# Mutating a minibinder against a bacterial 4Fe-4S ferredoxin-type protein

Target, a bacterial 4Fe-4S ferredoxin-type domain-containing protein: MAKTAKAHGTIVVDAERCKGCDICIHFCPPQVLRLSNRRNSLNHRVVELFDEEHCTGCEICAKVCPDMAIIEVYREVVR

Starting binder, 70 residues: SLEEVEEAVKEPVKKVLNIIKEARKRGGISEKAYEEIKKNVPKIYKIFKKYGLSDDEKEEVLLKVIEQLQ

The predicted pose of the binder on its target:
Amino acid sequence: MAKTAKAHGTIVVDAERCKGCDICIHFCPPQVLRLSNRRNSLNHRVVELFDEEHCTGCEICAKVCPDMAIIEVYREVVR
Amino acid sequence: SLEEVEEAVKEPVKKVLNIIKEARKRGGISEKAYEEIKKNVPKIYKIFKKYGLSDDEKEEVLLKVIEQLQ
Repeated sequence: MAKTAKAHGTIVVDAERCKGCDICIHFCPPQVLRLSNRRNSLNHRVVELFDEEHCTGCEICAKVCPDMAIIEVYREVVR
Repeated sequence: SLEEVEEAVKEPVKKVLNIIKEARKRGGISEKAYEEIKKNVPKIYKIFKKYGLSDDEKEEVLLKVIEQLQ
């Protein structure tokens, strides 16, 4: 089935699990993730989605995070 | 061809996924394991660059290979 509708995705990050390792950033095909200036209680920079319009909600970032810090991925379909 | 890319990235993706699977079973990942993952990721993106993949093609290849290796 071909997908023709515009969509953008979003993620939910568990800030305390994220260790700022850059693995999800490297794997993200549209490159919409970056390390933010926010730090968790363990002093790790927490990853953020900075370009929601280009995120597809593909879940690759969640699948490759060794710390399981990306706890939700979903898309919002443009109506 | 995306099939050629899928075959070419299969080994470095497999190495990364195996490390992640072990880390998830143990509840943590060592610094050495993070470094090993970081060594293999550029191999994947060199192949994507060589074949001129779009972002959508990178997504499709990665999802197919990850699914095959789970």

The site on the target combines nonpolar side chains (I23, F27, P29, P30, I60, V64, P66, M68) with polar ones (K19, H26, T56, K63, D67), several cysteines, and exposed backbone from A62 to C65. The binder meets it with three helices. Helix 1 lies against target F27 and the stretch around V64, helix 2 covers target I23 and H26, and helix 3 runs past target P29 and I60.

All structures and outcomes here come from a prediction model rather than from measurement, so real binding may differ. Each step mutates the template, meaning the best design so far, and is compared with it. Mutations are always in the binder.

Step 1. V16K/I37V changes two nonpolar contacts: V16 in helix 1 rests on target F27, and I37 in helix 2 on target I23. The variant ranks far worse and is dropped. The model cannot place it reliably, so its contacts are unknown. Burying a charge beside a phenylalanine ring is a plausible cause, though the shorter valine may contribute.

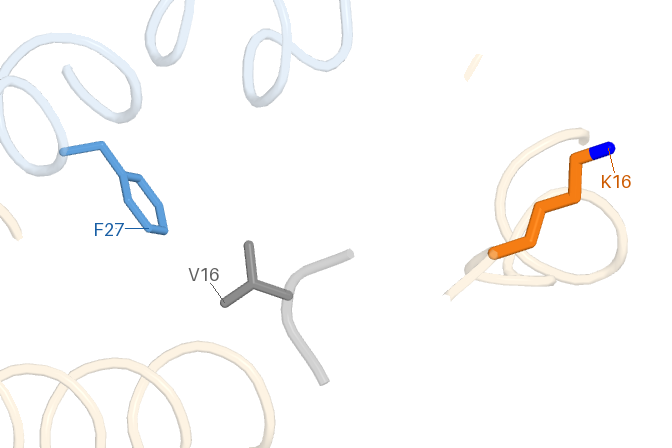
V16K beside target F27, overlaid on the template's pose, with the old side chain gray, the new one orange and the target blue. Dashes in these pictures mark polar contacts in a single prediction; the text goes by what most predictions agree on, which may be fewer bonds.

Step 2. V16W/I37M gives the same positions, facing target F27 and I23, a large ring and a flexible chain. This is predicted to impair binding severely. Both new residues reach the old partners, but binder V41 loses touch with target F27. Tryptophan may crowd the group around that ring, which suggests that nonpolar character alone is not enough.

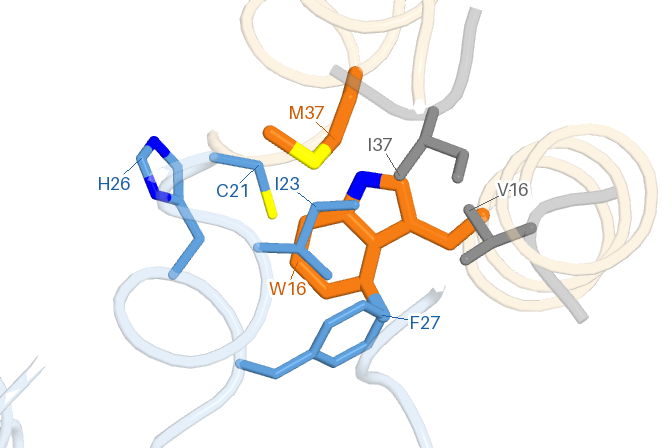
V16W/I37M with target C21, I23, H26 and F27.

Step 3. I20L/V41N replaces I20, which lies on target V64 and P66, and V41, which lies on target H26 and F27. The pair is predicted to bind far more weakly, and no dependable complex emerges. Asparagine probably sheds water near the aromatic ring without gaining hydrogen bonds in return, although leucine's different branching could also spoil the fit.

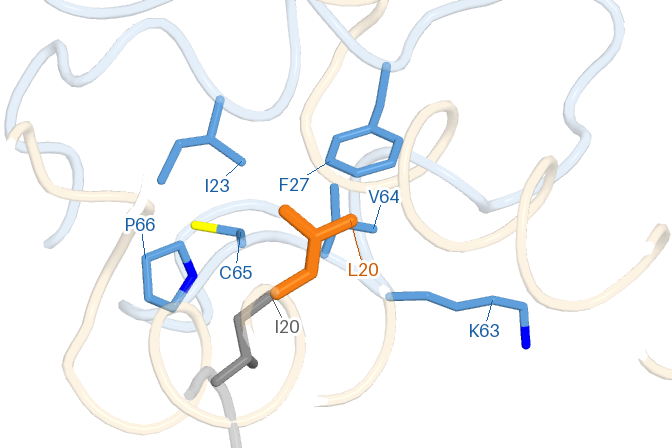
I20L overlaid on the template's pose, with target I23, F27 and K63 to P66.

Step 4. I20Q/K38V alters the contact with target V64 and P66, along with a helix 2 lysine that only grazes target C21. The design ranks worse. Q20 keeps both partners, V38 has no lasting contact, and binder A23 now meets target P66. However, binder R24 loses its hydrogen bonds to the backbone of target A62, K63 and C65. Isoleucine may help position this arginine, one helical turn away.

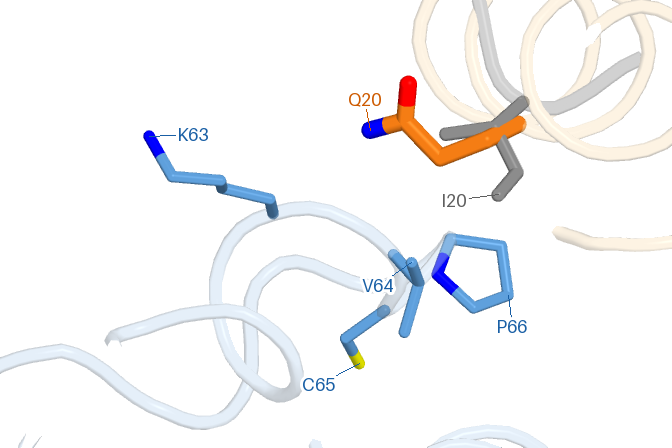
I20Q with target K63, V64, C65 and P66.

Step 5. D55E/E59D exchanges two acids in helix 3. D55 sits against target P29 and P30, while E59 touches target P29 and C58 and hydrogen-bonds to T56. Weaker binding is predicted, so the starting design remains the template. E55 retains only target P30, whereas D59 keeps its partners and the hydrogen bond. Since charge is unchanged, side-chain length presumably matters at one position or both.

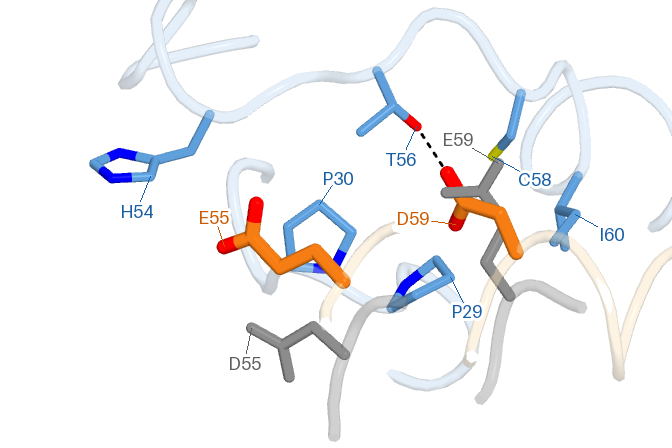
D55E/E59D with target P29, P30, T56 and C58.

Step 6. Y45K/K58L replaces a helix 2 tyrosine that leans on target H26 and hydrogen-bonds to the backbone of H26 and F27, plus a helix 3 lysine lying on target P29. The mutations are predicted to improve binding, and both enter the template. K45 hydrogen-bonds to target H26, and L58 stays on the proline. A flexible donor may suit the histidine, or leucine the nonpolar proline ring; this step cannot separate the two.

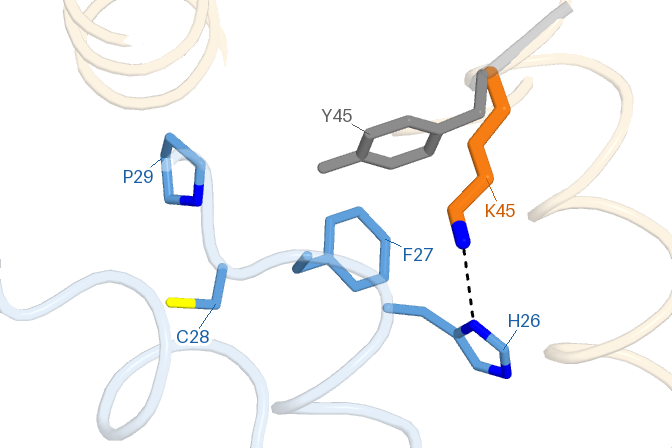
Y45K with target H26, F27, C28 and P29.

Step 7. Y34R/K38L changes neighboring turns of helix 2. Y34 touches target C21, I23 and P66 and hydrogen-bonds to D67, while K38 hardly reaches target C21. The variant ranks better and becomes the template. R34 lies against target C21, bonds to its backbone and forms a salt bridge with D22; L38 brushes target C21, I23 and H26. Elsewhere, the backbone of binder I29 gains hydrogen bonds to target K19 and D67, and binder R24 reaches target P66. Arginine plausibly suits this acidic edge and lets the loop settle closer, but leucine may share the credit.

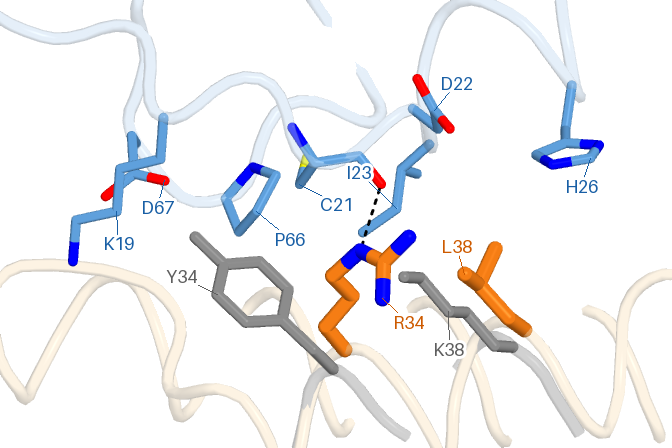
Y34R/K38L with target K19, C21, D22, I23, H26, P66 and D67.

Step 8. A23F/R24A acts near the end of helix 1, where A23 skims target P66 and R24 bonds to the backbone of target A62, K63 and C65 while touching P66 and M68. Predicted binding is much weaker, with no trustworthy placement on the target. Alanine has no side-chain donors to replace those of arginine, a likely cost, and phenylalanine may also be too bulky.

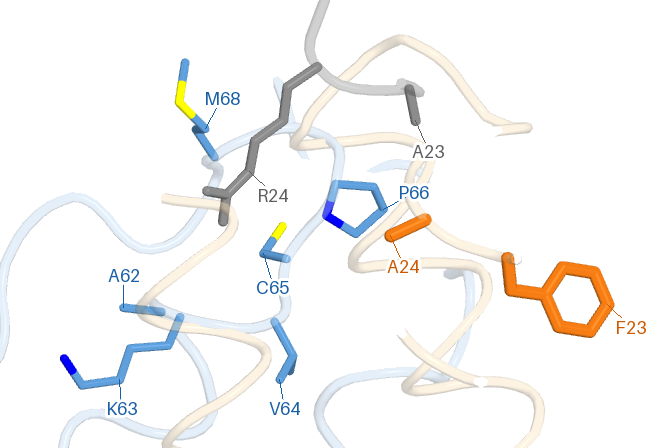
A23F/R24A overlaid on the template's pose, with target A62 to P66 and M68.

Step 9. G28L/E59Q changes a loop glycine lightly touching target K19, P66 and D67, and the glutamate that meets target P29, T56 and C58. The result ranks worse. Q59 preserves the glutamate's contacts, but L28 finds no steady partner. Binder I29 loses its backbone hydrogen bonds, and binder R34 its bond to target C21. Glycine may permit a loop shape that leucine resists, although the lost charge at 59 could matter too.

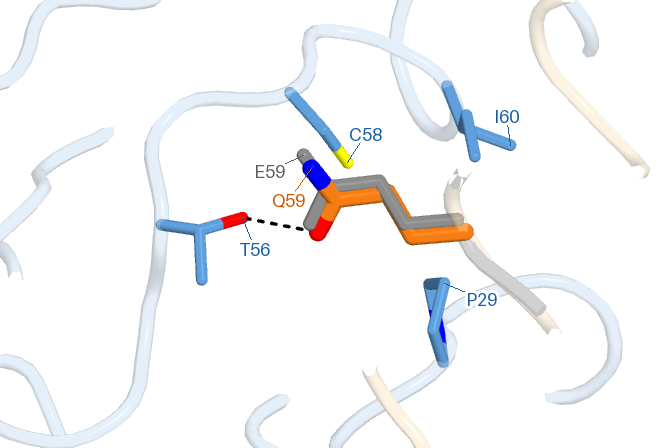
E59Q with target P29, T56, C58 and I60.

Step 10. E3H/L58K mutates a helix 1 residue with no regular target contact and restores lysine where L58 rests on target P29. This design is predicted to bind more tightly and takes over as template. H3 stays off the target and K58 touches the same proline, so their contacts do not explain the gain. With K58 back, Y45K looks the likelier source of the gain in step 6, though E3H clouds the comparison.

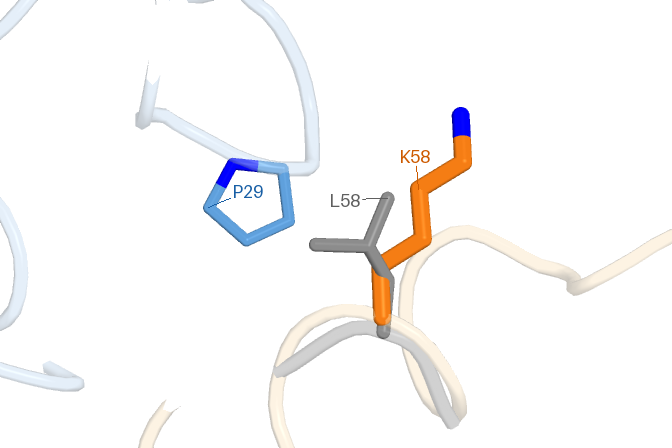
L58K with target P29.

Step 11. R24H/I29V shortens the arginine bonded to the backbone of target A62, K63 and C65, and the loop isoleucine that covers target P66 and bonds through its backbone to target D67. The changes are predicted to impair binding. H24 still touches target P66 and M68 but bonds only to C65; V29 keeps the proline and loses its hydrogen bond. Binder L38 leaves target H26, and gains elsewhere, including a salt bridge from binder R34 to target D67, do not compensate. Histidine probably cannot span the backbone groups that arginine reaches.

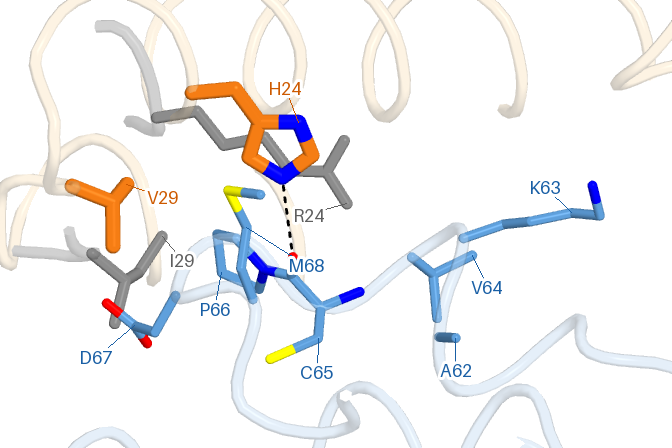
R24H/I29V with target A62 through M68.

Step 12. G27Q/L63F replaces a loop glycine at the fringe of target K19 and D67, and a helix 3 leucine set against target I60 and K63. It ranks worse than the template. Q27 only grazes target D67. F63 keeps target K63, now also touched by binder I66, but loses target I60. The flat ring may fit less well than leucine, and replacing glycine may strain the loop.

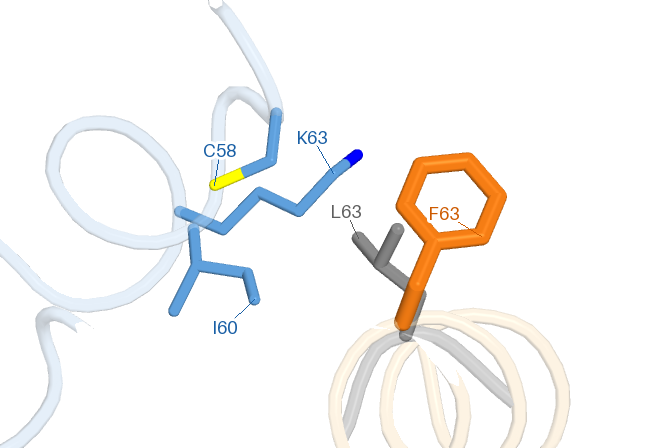
L63F with target C58, I60 and K63.

Step 13. R34Y/L38K restores the starting residues at both positions. In the current template's model, R34 simply rests on target C21 and L38 on target H26. The reversal is predicted to weaken binding greatly. Y34 touches target C21 and I23, K38 makes no stable contact, and binder I29 loses its bond to target D67. This agrees with step 7 and suggests that the R34 and L38 pair supports the neighboring loop.

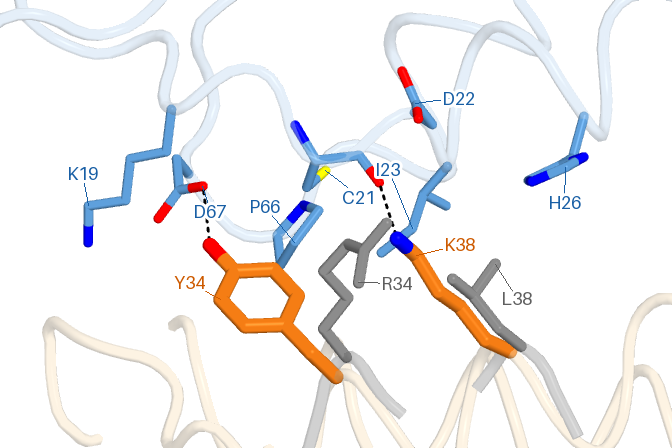
R34Y/L38K with target C21, D22, I23, H26 and D67.

Step 14. I29M/R34K makes conservative changes to I29, on target P66 and bonded to D67, and R34, on target C21. The variant is predicted to bind more weakly. M29 spans target I23 and P66 but lacks the backbone hydrogen bond, K34 scarcely meets target C21, and binder L38 loses target H26. Keeping charge and hydrophobicity is apparently insufficient when the shapes change.

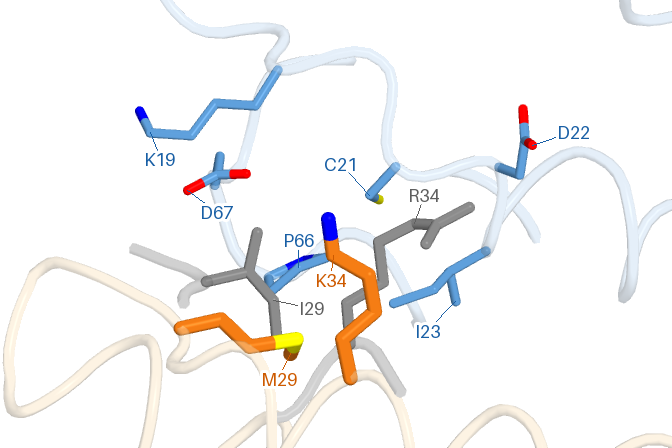
I29M/R34K with target C21, I23, P66 and D67.

Step 15. R34Y/L38H again replaces the residues on target C21 and H26, this time with histidine at 38. The design ranks worse. Y34 touches target C21 and I23 and bonds to the C21 backbone, and H38 bonds to target D22, yet binder I29 again loses its bond to target D67. Only position 38 differs from step 13, where the loss is larger. Beside Y34, histidine therefore seems preferable to lysine, perhaps because it finds a partner.

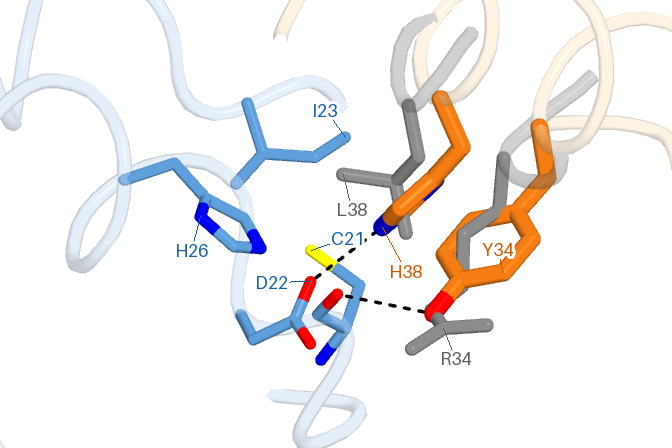
R34Y/L38H with target C21, D22, I23 and H26.

Step 16. I20R/K58E puts a charge where I20 meets target V64 and P66, and reverses the charge lying on target P29. It ranks far worse. R20 takes over the hydrogen bonds to the backbone of target A62, K63 and C65, which binder R24 loses. E58 stays on its proline, and binder R34 gains a salt bridge to target D67. The arginines at 20 and 24 appear to compete for one site, so a nonpolar contact is sacrificed merely to relocate existing bonds. The charge reversal may add to the cost.

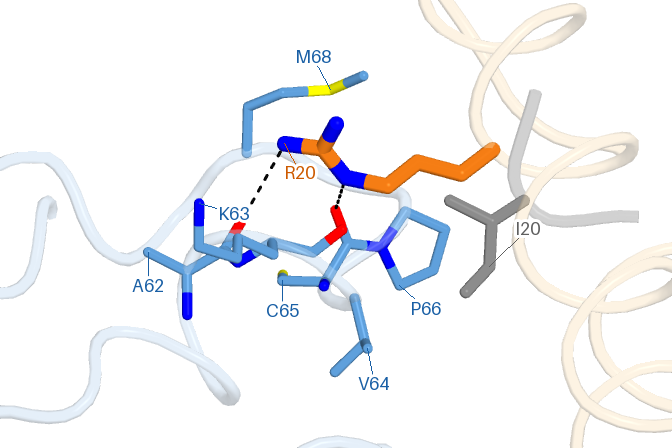
I20R with target A62 to P66 and M68.

Step 17. E59K/L63M changes the glutamate bonded to target T56 and the leucine on target I60 and K63. Much weaker binding is predicted. K59 lies against target P29, T56 and C58 without the hydrogen bond, and M63 keeps only target I60. Glutamate, aspartate and glutamine at 59 all make that bond, suggesting that it needs an acceptor, which lysine's side chain lacks. Methionine's share of the loss is unresolved.

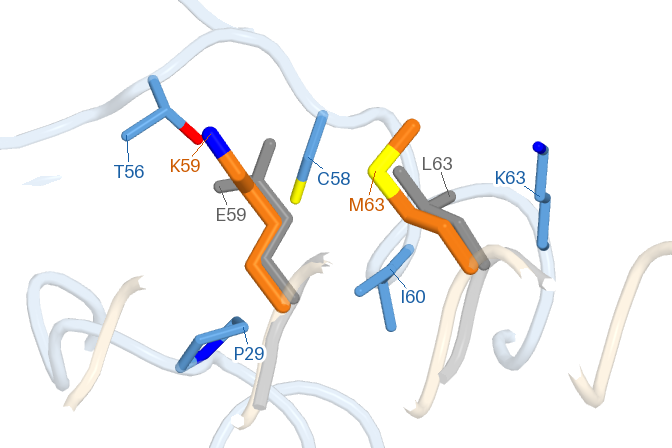
E59K/L63M with target P29, T56, C58, I60 and K63.

Step 18. V16D/R24W replaces the valine on target F27 and the arginine bonded to the backbone of target A62, K63 and C65. The variant ranks far worse, and the model finds no convincing way to dock it. Either mutation could be responsible: aspartate brings charge to a nonpolar contact, and tryptophan cannot reproduce arginine's spread of donors.

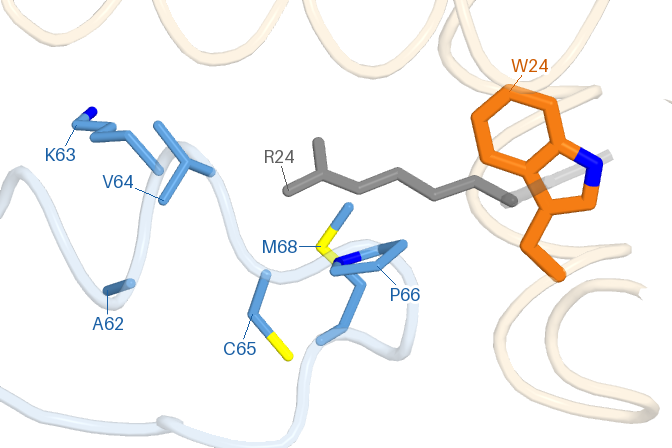
R24W overlaid on the template's pose, with target A62 to P66 and M68.

The best design overall is the template from step 10. It carries E3H/Y34R/K38L/Y45K, ranks far better than the start, and has a confidently predicted interface.

Final binder: SLHEVEEAVKEPVKKVLNIIKEARKRGGISEKAREEILKNVPKIKKIFKKYGLSDDEKEEVLLKVIEQLQ

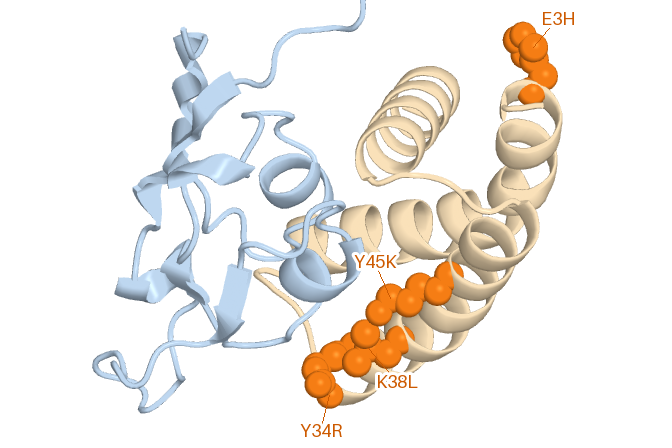
The final complex, with the target pale blue, the binder pale orange and the side chains that differ from the start as orange spheres.

Against this target, the predictions favor a center of modestly sized aliphatic side chains. Binder V16, V41, I44 and L62 surround target F27, binder I20 covers target V64 and P66, and binder I37 and L63 meet target I23 and I60, respectively. Around this center they favor well-placed polar groups: R24 donating hydrogen bonds to the target backbone, the I29 backbone bonding to target D67, E59 accepting from target T56, and K45 reaching target H26. R34 and L38 are favored as a pair beside target C21 and H26, with D55 and K58 retained over target P29.

The predictions disfavor charged, polar or oversized residues in the center, replacing R24 or giving it a competitor, lysine at 59, and side chains on the loop glycines. Even conservative swaps and new hydrogen bonds can accompany a worse rank. Because the mutations come in pairs, these preferences are firmer for combinations than for any single residue.